The target is the divalent-cation tolerance protein CutA from an unclassified Candidatus Peregrinibacteria bacterium. Its site is mostly a face of beta strands, bordered by loops and a helix.

Target sequence: MEQLFYITTKNKAEAKKIGRVLVKEKLATCINCWGGVDSVYWWKGKIEETKEGVLLVKTTEQLKRAVVKRIKELHSYEEPSIIGL

Starting 75-residue minibinder: GPYYEPEMPDDVREFLINAFNAAMDLARRGRLTREEAERALERVRSFFEEREVEHADLYLGIFGLFLEHLLRQQQ

All structures and binding changes here are computed, not measured. Each round makes replacements in the binder, starting from the running best.

Round 1. Binder Pro2, in the N-terminal loop, grazes target Glu79 through Ile82. Is p.Pro2Ser predicted to be a poorer binder than the starting design?

Prediction: No, an equivalent one, and it is not kept. Ser2 adds a backbone hydrogen bond to target Ile82, but binder Arg13 loses one to target Glu2, perhaps offsetting it.

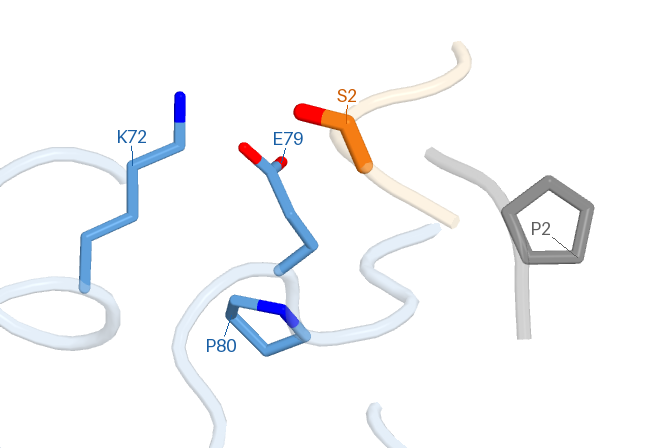
Binder p.Pro2Ser near target Lys72, Glu79 and Pro80, with the old side chain gray, the new one orange and target residues blue. Here and below, any dashes link polar atoms that lie close in one sampled model; the discussion ignores those that don't recur across predictions.

Round 2. Binder Leu65, in helix 3, brushes target Tyr6 and Trp34. What is the predicted effect of p.Leu65Gln on binding?

Prediction: Strongly positive, giving a new running best. Gln65 packs against both rings and hydrogen-bonds to both residues. Tyrosine and tryptophan carry polar groups that leucine cannot satisfy, which likely explains the gain.

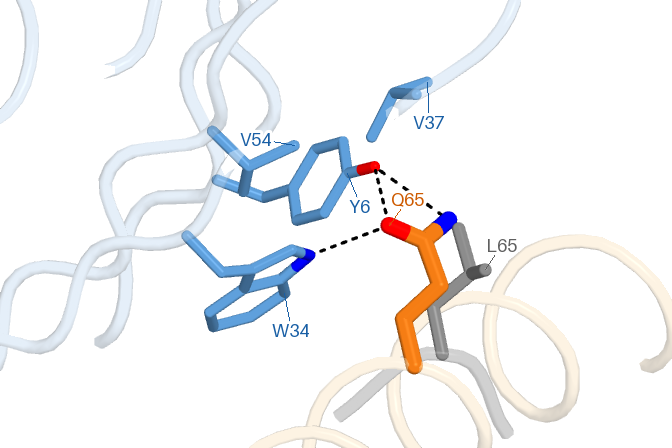
Binder p.Leu65Gln beside target Tyr6 and Trp34.

Round 3. Binder Gln65 bonds to target Tyr6 and Trp34, while binder His69, a turn along, bonds to target Asn32 and lies against Trp34. Would p.Gln65Phe+p.His69Asp be expected to outcompete the running best?

Prediction: No, it would plausibly lose by far, and it is dropped. The variant cannot be placed reliably on the target, so its contacts are unknown. Losing an amide and a ring together may be too much.

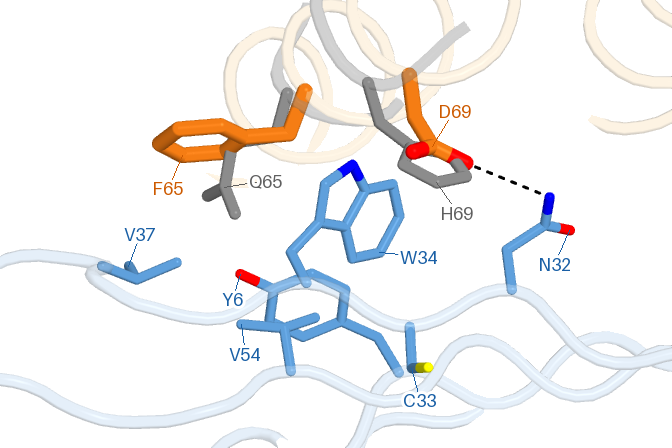
Binder p.Gln65Phe+p.His69Asp with target Tyr6, Asn32 and Trp34.

Round 4. Binder Met24, in helix 1, skims target Cys30 and Asn32; binder His69 engages target Asn32 and Trp34. Judge p.Met24Gln+p.His69Tyr: does predicted binding drop?

Prediction: No, it climbs, and both replacements carry forward. Tyr69 keeps histidine's hydrogen bond and packing, while Gln24 makes only light contact. The larger ring may cover target Trp34 better, but neither replacement is tested alone.

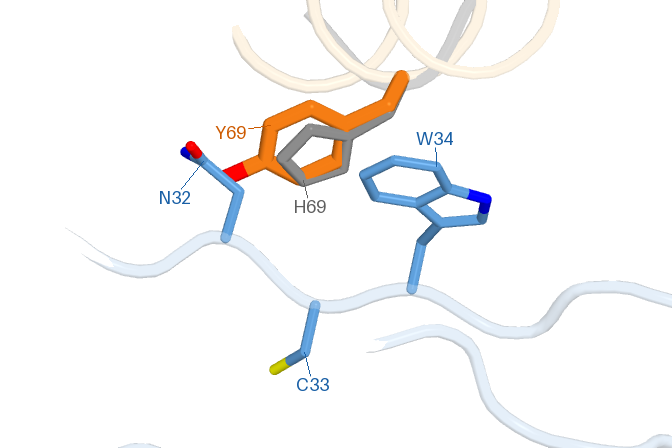
Binder p.His69Tyr beside target Asn32, Cys33 and Trp34.

Round 5. Binder Pro2 grazes the target, Ile62 rests on target Tyr6, Ile83 and Leu85, binder Gln65 holds its hydrogen bonds, and binder Arg72 has no lasting contact. Might you tell me whether p.Pro2Val+p.Ile62Leu+p.Gln65Phe+p.Arg72Thr weakens predicted binding?

Prediction: Yes, greatly, so it is discarded. Val2 gains backbone bonds, but Leu62 misses target Leu85, and Phe65 packs without hydrogen bonding. Those two losses are plausible causes, though neither is isolated.

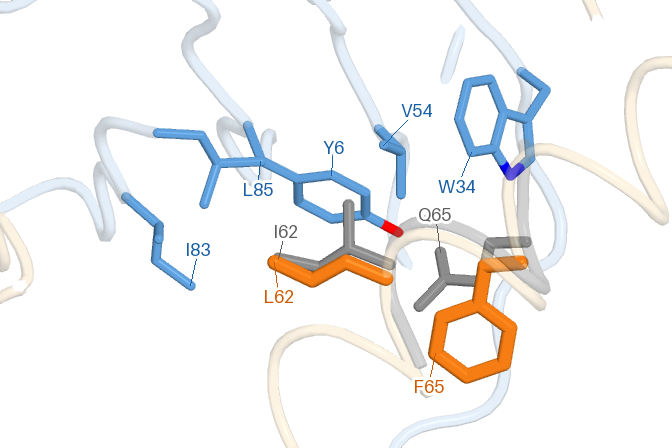
Binder p.Ile62Leu+p.Gln65Phe among target Tyr6, Trp34, Ile83 and Leu85.

Round 6. Binder Tyr69 bonds to target Asn32 and packs against it and Trp34. Is p.Tyr69Gly a poorer binder in the model?

Prediction: Yes, far poorer, and Tyr69 stays. Gly69 hardly reaches target Trp34, and binder Ile62 slips off target Leu85. The ring's contacts probably matter, and glycine may also loosen the helix.

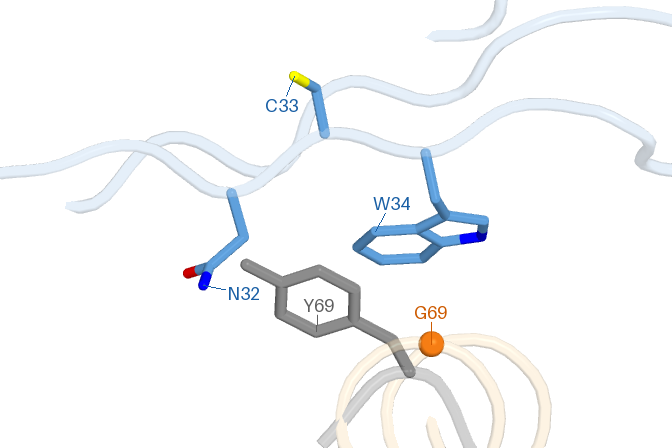
Binder p.Tyr69Gly near target Asn32 and Trp34.

Round 7. In helix 1, binder Ile17 meets target Glu2 and Leu4, and binder Phe20 meets target Leu4, Leu56 and Leu85. In helix 3, binder Leu58 meets target Ile83, and binder Phe66 meets target Asn32, Trp34 and Leu56. How does p.Ile17Met+p.Phe20Leu+p.Leu58Val+p.Phe66Ala affect computed binding?

Prediction: Very negatively; none is kept. Met17 also reaches target Lys58, but Leu20 retains only target Leu4, and Val58 and Ala66 make scant contact. Together, the smaller side chains probably leave the hydrophobic center underfilled.

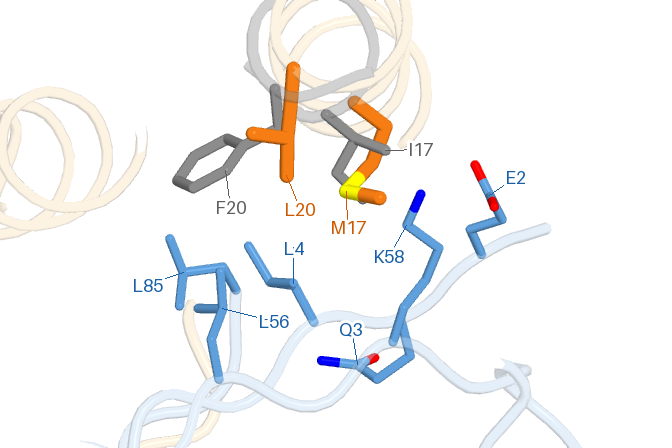
Binder p.Ile17Met+p.Phe20Leu facing target Glu2, Leu4, Leu56 and Leu85.

Round 8. Binder Tyr3 lies against target Phe5, Val68 and Ile82, and binder Leu58 against target Ile83. Would p.Tyr3Val+p.Leu58Lys be expected to outcompete the running best?

Prediction: Plausibly not; they look evenly matched, and the running best stands. Val3 has no lasting contact and Lys58 only brushes target Ile83, so the lost packing seems to contribute little.

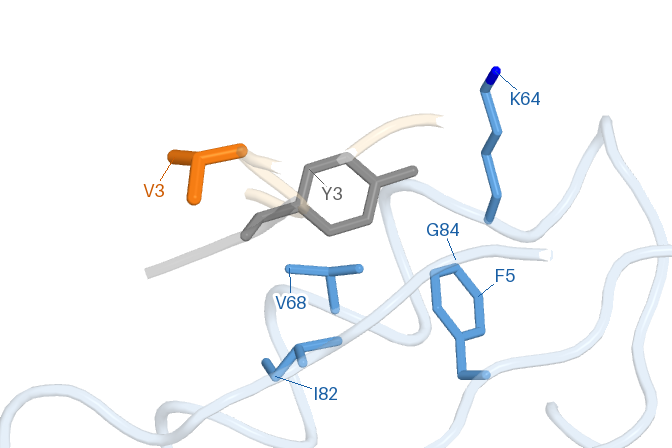
Binder p.Tyr3Val near target Phe5, Val68 and Ile82.

Round 9. Binder Glu5, in the loop, forms a salt bridge with target Lys64, and binder Leu58 contacts target Ile83. Judge p.Glu5Lys+p.Leu58Ala: does predicted binding drop?

Prediction: Yes, it drops, and the pair is set aside. Lys5 merely skims target Gly84, and Ala58 loses contact. A positive charge near target Lys64 may be unfavorable, but alanine's small size could equally be responsible.

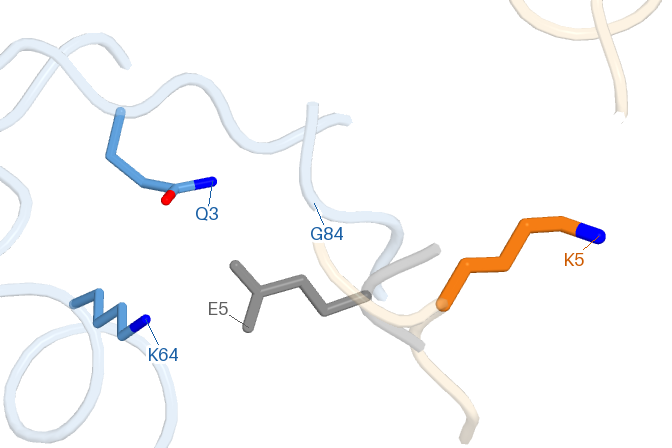
Binder p.Glu5Lys near target Gln3, Lys64 and Gly84.

Round 10. Binder Pro2 lightly touches target Pro80 and Ile82. I wonder whether p.Pro2Gly makes the binder weaker in the model?

Prediction: Not weaker, just equivalent, so proline remains. Gly2 makes backbone bonds to both residues, while binder Arg13 again loses its bond to target Glu2. As with serine, the exchange appears to bring no net benefit.

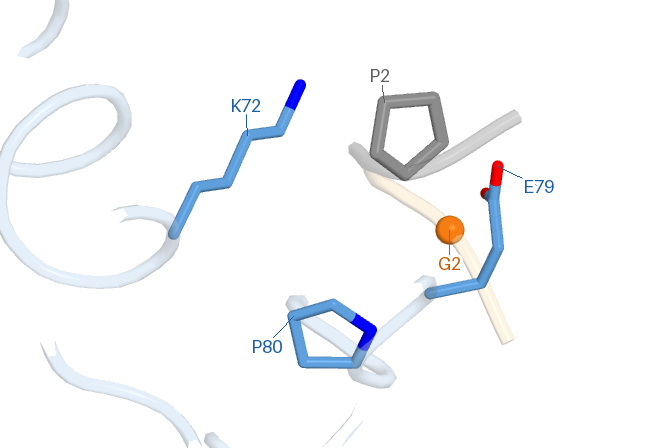
Binder p.Pro2Gly near target Lys72, Glu79 and Pro80.

Round 11. Binder Tyr3 packs around target Phe5, binder Glu5 pairs with target Lys64, binder Gln65 bonds to target Tyr6 and Trp34, and binder Arg72 is unengaged. Is p.Tyr3Asn+p.Glu5Asp+p.Gln65Glu+p.Arg72Gln predicted to bind more poorly?

Prediction: No, about equally, and the running best is unchanged. Asn3 and Asp5 only graze the target, and Gln72 stays free. Glu65 preserves glutamine's bonds and packing, probably because it has the same shape and also accepts hydrogen bonds.

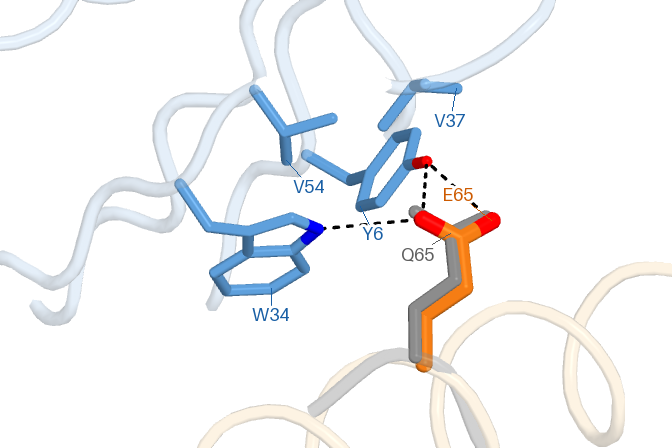
Binder p.Gln65Glu beside target Tyr6 and Trp34.

Round 12. Binder Arg13, in helix 1, forms a salt bridge with target Glu61, bonds to the backbone of target Glu2, and lies against target Met1 and Leu85. What does p.Arg13Trp do to predicted binding?

Prediction: The effect is strongly negative, so arginine stays. Trp13 packs against target Met1, Gly84 and Leu85 but loses the polar links, and binder Gln65 loses its bond to target Trp34. Bulk apparently cannot substitute for arginine's charge and hydrogen bonding.

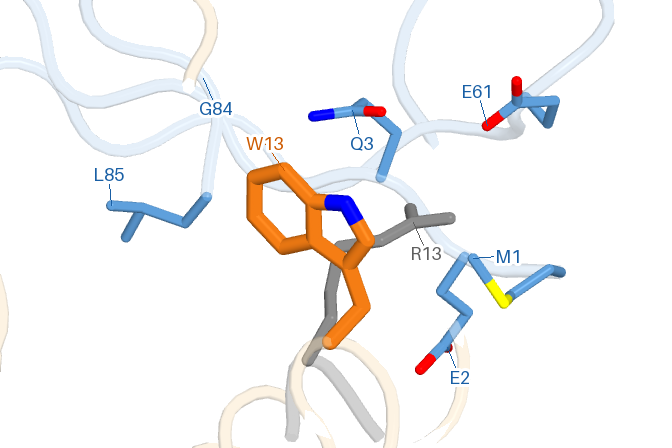
Binder p.Arg13Trp among target Met1, Glu2, Glu61 and Leu85.

Round 13. Binder Glu5 and Arg13 pair with target Lys64 and Glu61, respectively; binder Leu58 covers target Ile83, and binder Phe66 covers target Asn32, Trp34 and Leu56. Would p.Glu5Gln+p.Arg13Gln+p.Leu58His+p.Phe66Leu be expected to beat the running best?

Prediction: No, plausibly it would lose, and it goes no further. Both salt bridges vanish, though Gln13 bonds to the backbone of target Leu85. His58 makes little contact, and Leu66 trades target Asn32 for Tyr6. Losing arginine may contribute, as round 12 suggests.

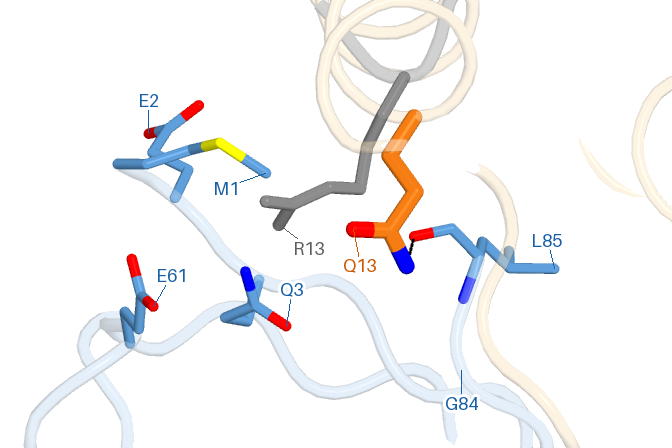
Binder p.Arg13Gln near target Glu2, Glu61 and Leu85.

Round 14. Binder Glu5 forms its salt bridge with target Lys64. Judge p.Glu5Met: does computed binding drop?

Prediction: No, it holds steady, and glutamate is retained. Met5 instead rests on target Phe5 and Gly84. Either packing compensates or, as round 11 suggests, this salt bridge matters little.

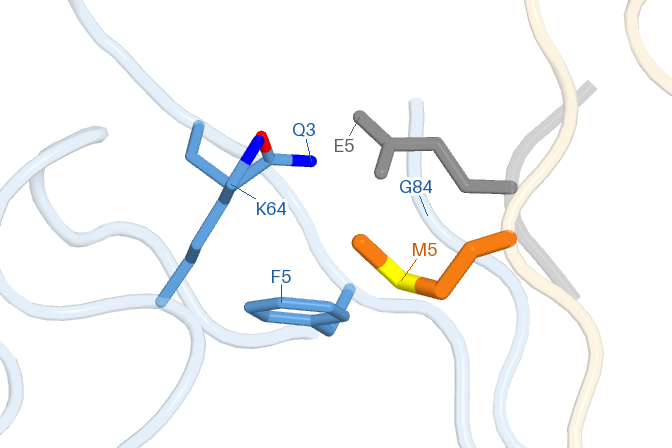
Binder p.Glu5Met near target Phe5, Lys64 and Gly84.

Round 15. Binder Pro2 grazes target Pro80 and Ile82. Binder Tyr4 makes backbone bonds to target Ile82 and Gly84 and packs against Ile83. In helix 3, binder Tyr59 rests on target Leu85, and binder Leu67 has no lasting contact. Could you tell me whether p.Pro2Ser+p.Tyr4Phe+p.Tyr59Leu+p.Leu67Ala weakens predicted binding?

Prediction: Not weaker but stronger, making this the running best. Ser2 packs against target Glu79 and Pro80 and bonds to the backbone of Ile82. Phe4 keeps its backbone bonds, and binder Pro6 takes over contact with target Ile83. Leu59 and Ala67 make little or no contact. The loop may sit better, but serine alone was neutral earlier, and no single replacement can be credited.

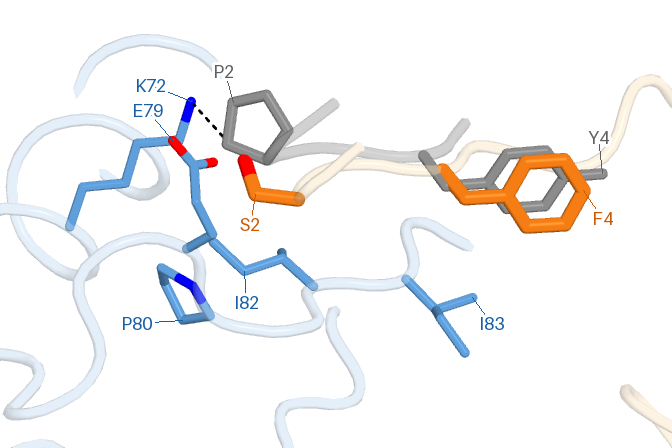
Binder p.Pro2Ser+p.Tyr4Phe along target Glu79, Pro80, Ile82 and Ile83.

Round 16. Binder Gln24 now hydrogen-bonds to target Asn32, and binder Gln65 to target Tyr6 and Trp34. Is p.Gln24Leu+p.Gln65His predicted to be a poorer binder?

Prediction: Yes, much poorer, and both glutamines stay. Leu24 cannot bond to target Asn32. His65 keeps its hydrogen bonds but no longer packs against target Tyr6, so a rigid ring may fit less well. Either replacement could be responsible.

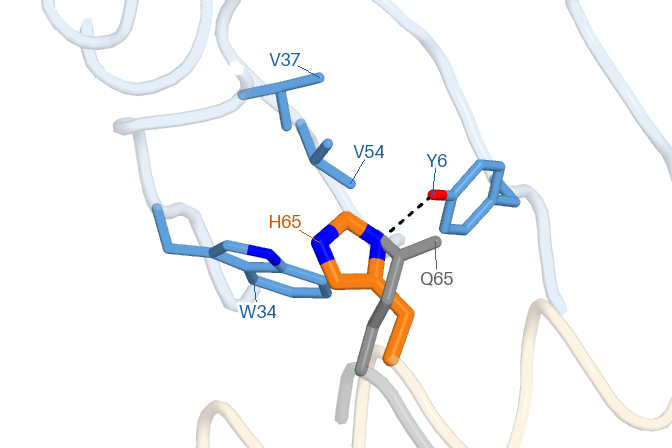
Binder p.Gln65His beside target Tyr6 and Trp34.

The overall best comes from round 15 and carries p.Pro2Ser+p.Tyr4Phe+p.Met24Gln+p.Tyr59Leu+p.Leu65Gln+p.Leu67Ala+p.His69Tyr. It is predicted to bind far better than the start, with a confidently modelled interface.

Final sequence: GSYFEPEMPDDVREFLINAFNAAQDLARRGRLTREEAERALERVRSFFEEREVEHADLLLGIFGQFAEYLLRQQQ

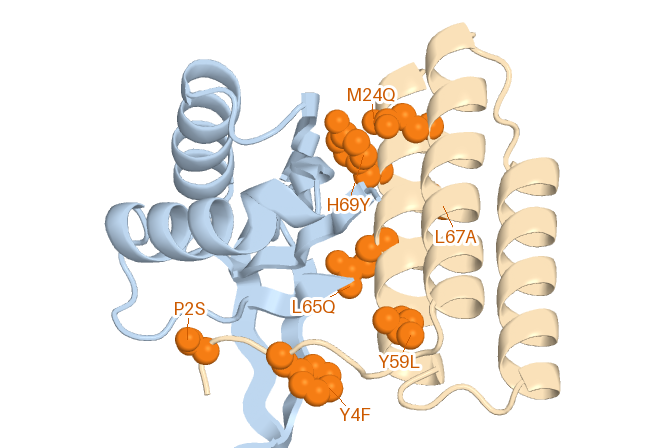
The whole final complex, with the target pale blue, the binder pale orange and side chains differing from the start as orange spheres.

The predictions favor a hydrophobic center ringed by well-placed polar groups. The clearest preferences, each tested alone, are binder Arg13 opposite target Glu61, binder Gln65 reaching target Tyr6 and Trp34, and binder Tyr69 against target Asn32 and Trp34. Glutamate also seems acceptable at binder position 65.

Combined replacements suggest keeping binder Phe20, Ile62 and Phe66 over target Leu4, Leu56, Ile83 and Leu85, and binder Gln24 near target Asn32. The binder's N-terminal loop pairs with the target backbone at Ile82 and Gly84 and tolerates varied side chains at positions 2, 3 and 5.

The predictions disfavor tryptophan at binder position 13, leucine at 65 and glycine at 69. With less certainty, they also argue against rings at 65, shrinking the central side chains, and combining Lys5 with Ala58.